# Redesigning a nanobody against a DUF2237 protein

The target is a DUF2237 domain-containing protein, possibly a single domain of it. Its binding site combines loops, helices and strand residues.

Target sequence: MDKNVLGTALKACCYAPKTGFYRDGFCKTGPEDVGTHVVCAIMTEEFLVYTKSQGNDLSTPIKMYQFPGLKPGDKWCLCASRWKQAYRAGKAPDVLLEATHEKALEIIDFELLLEHKYSEDQP

Starting nanobody: EVQLVESGGGLVQPGGSLTLSCAASGFTFSTSVMAWYRQAPGKKRELVAGINSKSITDYMDSVKGRFTISRDNAKNSVYLQMNSLRAEDTAVYYCATKRGGEPSLDVLSMSLWGQGTLVTVSS

In silico complex, binder last:
Amino acid sequence: MDKNVLGTALKACCYAPKTGFYRDGFCKTGPEDVGTHVVCAIMTEEFLVYTKSQGNDLSTPIKMYQFPGLKPGDKWCLCASRWKQAYRAGKAPDVLLEATHEKALEIIDFELLLEHKYSEDQP
Amino acid sequence: EVQLVESGGGLVQPGGSLTLSCAASGFTFSTSVMAWYRQAPGKKRELVAGINSKSITDYMDSVKGRFTISRDNAKNSVYLQMNSLRAEDTAVYYCATKRGGEPSLDVLSMSLWGQGTLVTVSS
Repeated sequence: MDKNVLGTALKACCYAPKTGFYRDGFCKTGPEDVGTHVVCAIMTEEFLVYTKSQGNDLSTPIKMYQFPGLKPGDKWCLCASRWKQAYRAGKAPDVLLEATHEKALEIIDFELLLEHKYSEDQP
Repeated sequence: EVQLVESGGGLVQPGGSLTLSCAASGFTFSTSVMAWYRQAPGKKRELVAGINSKSITDYMDSVKGRFTISRDNAKNSVYLQMNSLRAEDTAVYYCATKRGGEPSLDVLSMSLWGQGTLVTVSS
């Protein structure tokens, strides 16, 4: 079935708000997902401001999708190339590796994701 | 053949009006999300307005109250009525379509683009 970047079963990213290309809480992807929404990340103000400036506005409500906008602390399935773009600018948010789909490795080197691994055990 | 074809661009004075049209073919239009984007010289392509299959709309702030997006499913067409035009509205305007439920109008999420129609607002 779907695997994460660690080679284990893909875990849910976020149910509230429900994330993912299929809006089922998982960072799953398929041929129709042009944006490759596979990176489960924890939003920061810095990232939300940066990615909005680049054309990826995740903080403003979108009426047609009943989307309230994201706030710092929310988990979300990001477009892999938008995460990588933010990484190159020093603005990438931390990621939940167990909830990040293995397809992310087609775009982002594993070492970069590992550098931004979210861990509650880390100071 | 799958296509989006824009029309209606031209030269107009500040304060004037134009109606842009986008004719779609080769895919199921009635269930699609349609959007207008624009790109001024030297600038990134930016969202202008979007409309979903139920005619719920979203607009960028700078065009709210001046521009209106609409759709006619019988004619497989989406329109952009532009009123009170300003010099900063000068750009090539593009029609685009998106699939999937992911709540993003990011250019990277658009699956099909038209060739564009030029709007020039000049005194």

Numbering runs sequentially along each chain. The binder's CDR2 lies against target I62, K63 and M64, while CDR3 meets an aromatic patch including F21, H37, Y65 and W76. All structures and binding changes come from computation, not laboratory measurement. Each trial modifies the parent sequence, meaning the best design so far.

## G50L

Problem: Binder G50, in CDR2, only grazes target M64. What is the predicted verdict on G50L?

Solution: Highly detrimental. No reliable bound arrangement emerges, perhaps because leucine needs room that this position lacks.

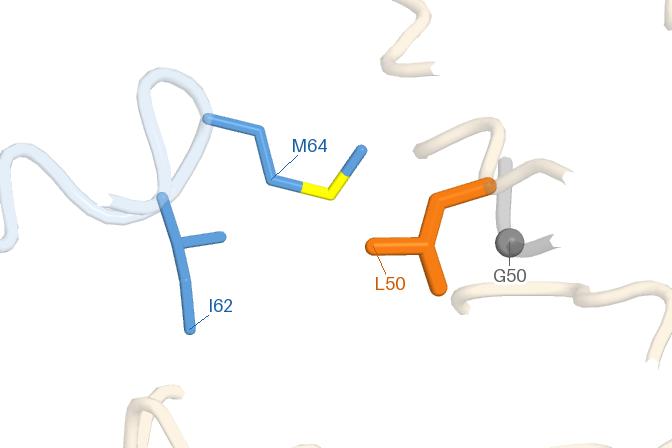
G50L near target I62 and M64, with the old side chain gray, the new one orange and target residues blue. Here and below, any dashes link polar atoms that lie close in one sampled model; only those that persist from model to model count as bonds in the text.

## E102R

Problem: Binder E102, in CDR3, rests against target F21 and H37. Does E102R damage predicted binding?

Solution: It does; modelled binding suffers. Arginine adds contact with target W76 and hydrogen bonds to H37 and the C77 backbone, but binder G101 loses its backbone bond to target F21. A positive charge may sit poorly near target R23.

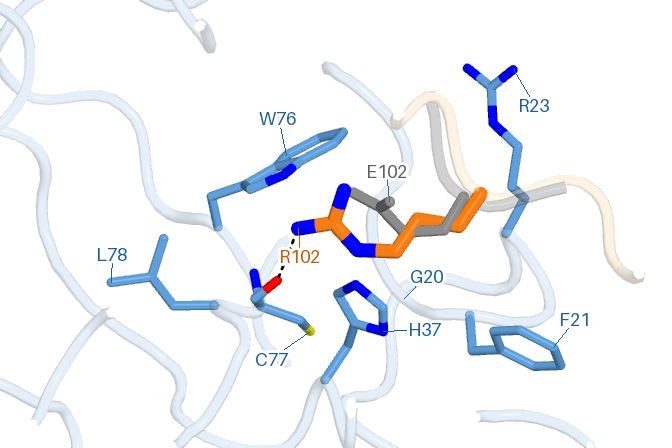
E102R with target F21, R23, H37, W76 and C77.

## I51L

Problem: Binder I51, in CDR2, hardly reaches target M64. Would I51L be a gain or a loss?

Solution: Neither one, by prediction. Leucine stays equally peripheral, so the target probably sees little difference. The parent sequence is kept.

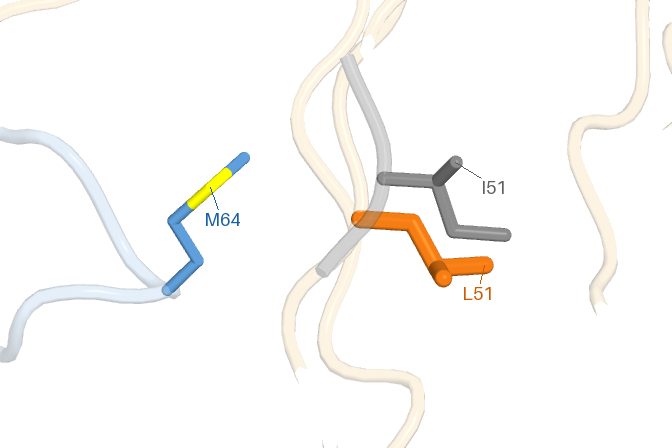
I51L beside target M64.

## R99K

Problem: Binder R99, in CDR3, brushes target F21. Does R99K raise, lower or preserve predicted binding?

Solution: It raises it, and R99K joins the parent sequence. Lysine settles against target E32. The charges are complementary, though shedding arginine's bulkier tip could also explain the gain.

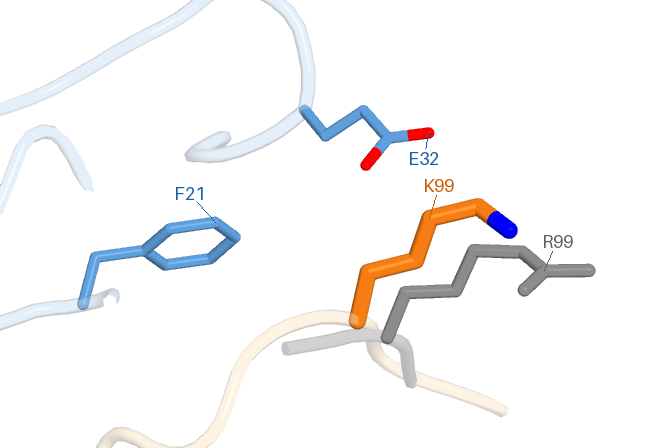
R99K with target F21 and E32.

## P103D

Problem: Binder P103, in CDR3, nestles among target R23, Y65, F67 and W76. Does P103D make the binder stick better?

Solution: No, predicted binding becomes far worse, and the binder cannot be placed with confidence. Aspartate probably pays heavily for burying charge among aromatic rings, and lacks proline's backbone rigidity.

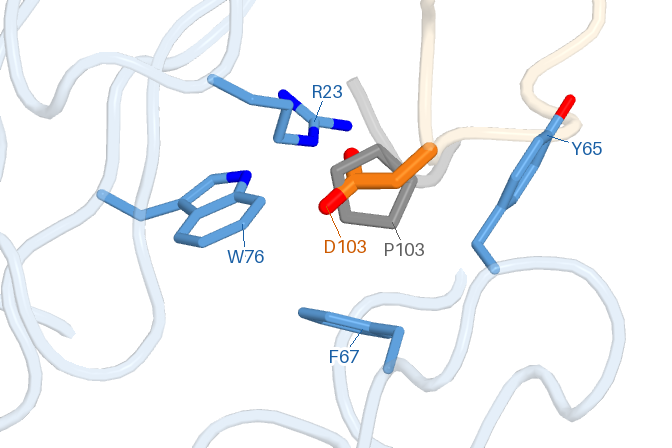
P103D among target R23, Y65, F67 and W76.

## S104V

Problem: Binder S104, in CDR3, lightly touches target H37, N56 and Y65. What is the computed verdict on S104V?

Solution: Detrimental. Valine only skims target N56, L58 and Y65, while binder V33 loses contact with target Y65. The branched side chain may disturb the loop without adding useful packing.

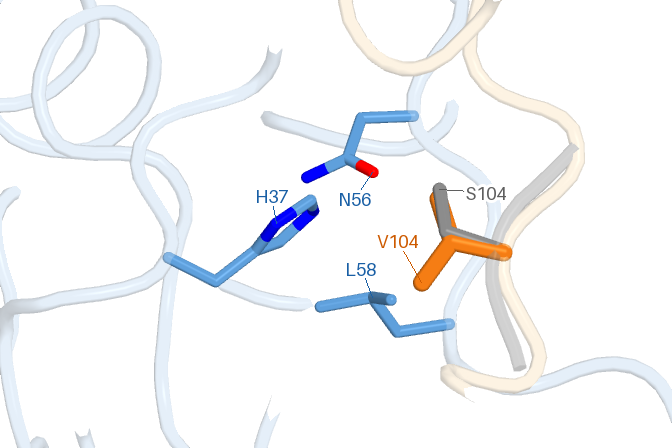
S104V near target H37, N56 and L58.

## N52L

Problem: Binder N52, in CDR2, lies against target M64 and hydrogen-bonds to its backbone. Does N52L damage binding?

Solution: It does; predicted binding suffers badly. Leucine still touches M64 but cannot form that bond. Binder T57 and D58 also lose their bonds to target K63, suggesting that asparagine supports a wider network.

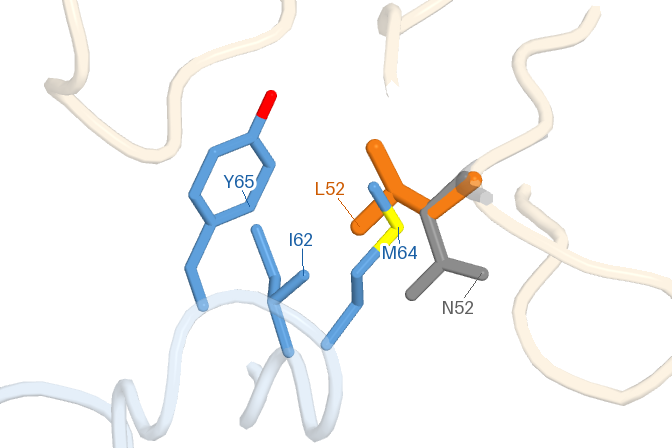
N52L with target I62, M64 and Y65, the old binder overlaid on the new pose.

## S109G

Problem: Binder S109, in CDR3, hydrogen-bonds to target H37. Would S109G be a gain or a loss?

Solution: A predicted loss. Glycine makes no lasting contact and the binder shifts. Its P103 gains contacts with target F21 and R23, but its N52 loses the bond to target M64 and its K99 leaves target E32. The H37 bond may help hold the orientation.

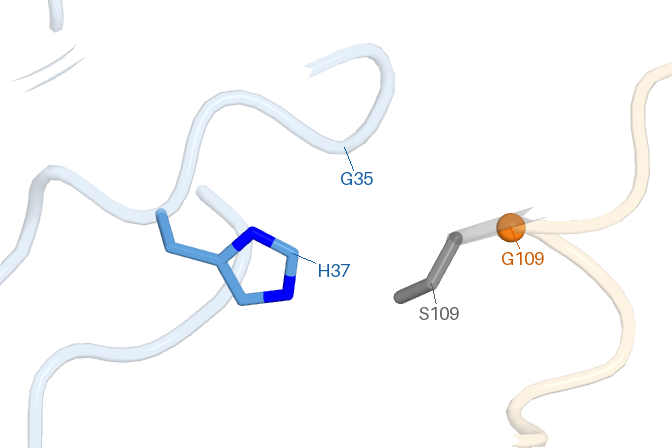
S109G beside target G35 and H37.

## S109D

Problem: The parent sequence still has S109 bonded to target H37. Does S109D raise, lower or preserve modelled binding?

Solution: It raises it, and S109D is carried forward. Aspartate keeps the H37 bond, although binder V33 slips off target Y65. A carboxylate may be a better partner for histidine than a hydroxyl.

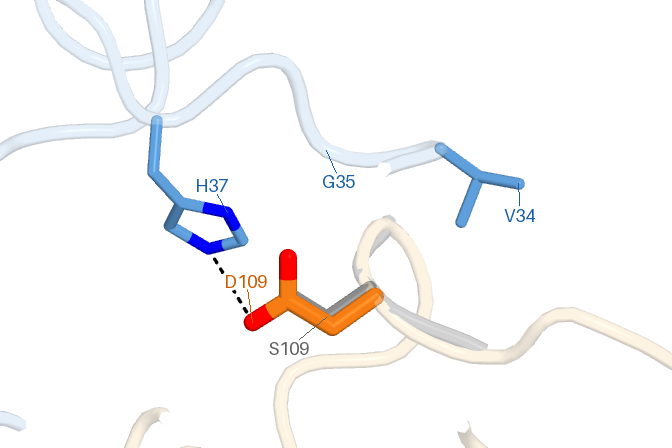
S109D with target V34, G35 and H37.

## D58Q

Problem: Binder D58, in CDR2, contacts target I62, K63 and M64, hydrogen-bonding to the backbone of the last two. Does D58Q make the binder stick better?

Solution: No, it makes predicted binding worse. Glutamine touches target I62 and bonds to the backbone at P61 and K63, leaving M64. Binder T57 loses its bond to target K63. The longer, neutral side chain probably fits this stretch less well.

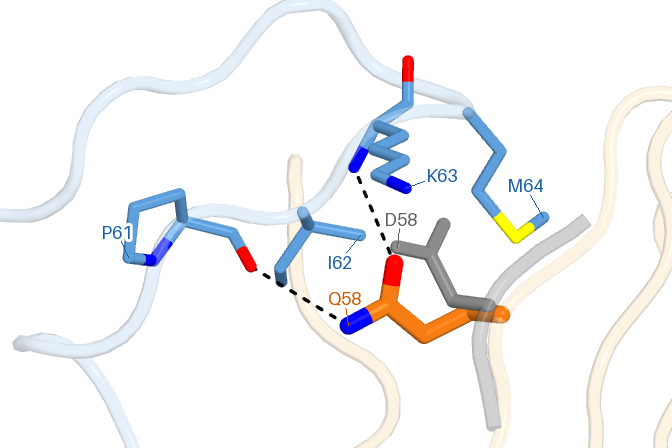
D58Q along target P61, I62, K63 and M64.

## N52F

Problem: Binder N52 holds target M64 through packing and a hydrogen bond. What is the predicted verdict on N52F?

Solution: Severely detrimental. The ring lies against target I62 and Y65 instead, and binder I56, T57 and D58 each lose a contact. New hydrophobic packing apparently cannot replace the polar network.

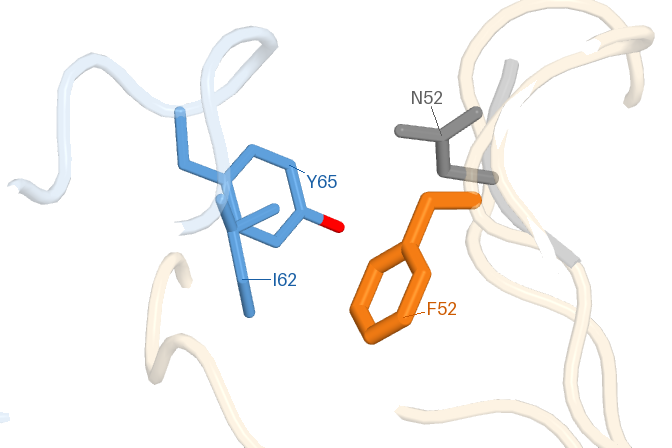
N52F with target I62 and Y65, the old binder overlaid on the new pose.

## K99Q

Problem: Binder K99 sits against target E32. Does K99Q damage binding?

Solution: It doesn't; predicted binding is about the same. Glutamine only grazes target F21 and E32, so neither positive charge nor close E32 contact seems essential. The parent sequence keeps K99.

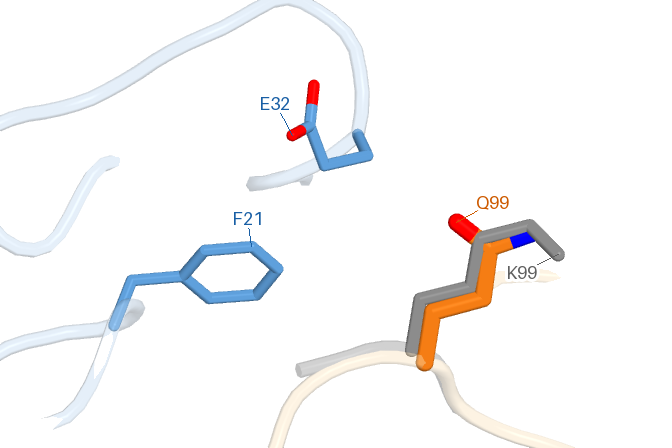
K99Q near target F21 and E32.

## G101W

Problem: The backbone of binder G101, in CDR3, hydrogen-bonds to target R23 and the F21 backbone. Would G101W be a gain or a loss?

Solution: A computed loss. Tryptophan leans on target R23 and keeps that bond, but loses the one to F21. The loop may need glycine's small size or backbone freedom.

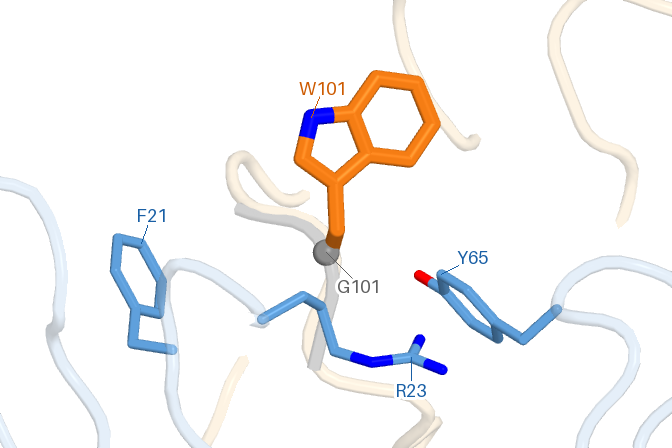
G101W with target F21, R23 and Y65.

## D58Y

Problem: Binder D58 bonds to the target backbone at K63 and M64. Does D58Y raise, lower or preserve predicted binding?

Solution: It lowers it sharply. Tyrosine scarcely contacts target M64, and binder T57 loses its bond to target K63. The ring is probably too large, and new packing by binder V33 and K98 does not compensate.

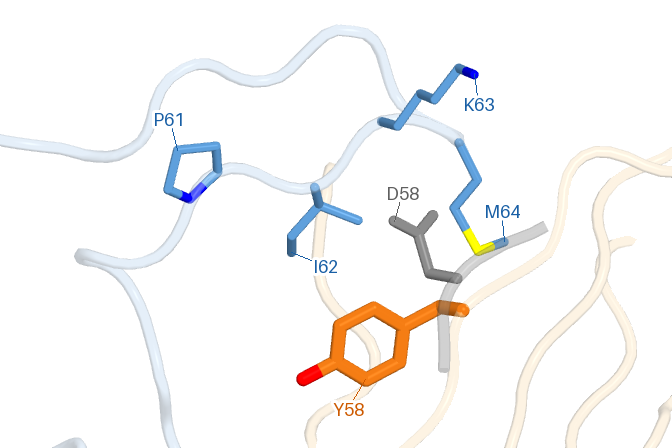
D58Y beside target P61, I62, K63 and M64.

## E102F

Problem: Binder E102 touches target F21 and H37. Does E102F make the binder stick better?

Solution: Yes, it improves predicted binding, and the replacement is kept. Phenylalanine retains both contacts and adds target G20 and W76. An uncharged ring probably suits this aromatic patch better than glutamate or arginine.

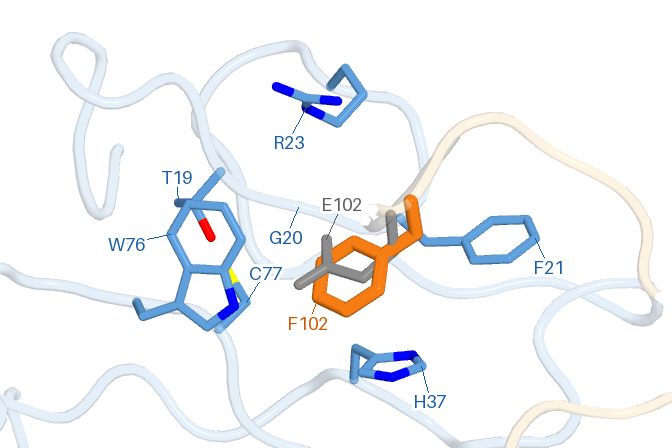
E102F among target G20, F21, H37 and W76.

## R99K+E102F+S109D

The best design carries R99K+E102F+S109D. Its predicted binding is far better than the starting nanobody's, and its interface is modelled with confidence.

Final sequence: EVQLVESGGGLVQPGGSLTLSCAASGFTFSTSVMAWYRQAPGKKRELVAGINSKSITDYMDSVKGRFTISRDNAKNSVYLQMNSLRAEDTAVYYCATKKGGFPSLDVLDMSLWGQGTLVTVSS

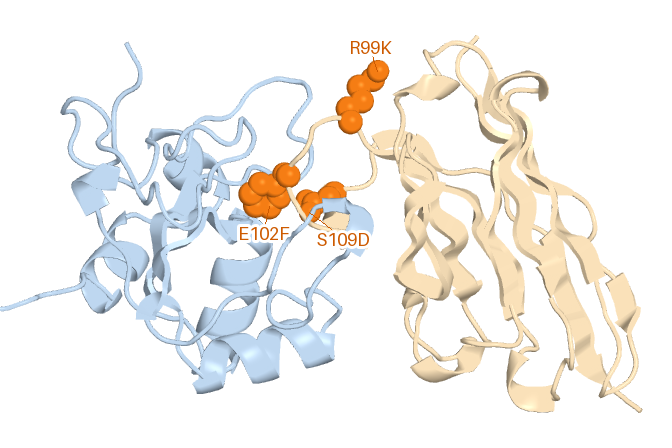
The final complex, with the target pale blue, the binder pale orange and the R99K+E102F+S109D side chains as orange spheres.

## What does this target want from a binder?

At the target's aromatic patch, the predictions favor nonpolar rings in CDR3: F102 and P103, preceded by a small G101. Around them, they favor a hydrogen-bond partner for target H37, with binder D109 the best tried, and lysine or glutamine at binder position 99. Binder D106 also forms a salt bridge with target R82, though no trial tests it.

Along target K63 and M64, the predictions favor short polar side chains that bond to the backbone, as binder N52 and D58 do. They disfavor large hydrophobic replacements at binder positions 50, 52 and 58, arginine at 102, aspartate at 103, valine at 104 and glycine at 109.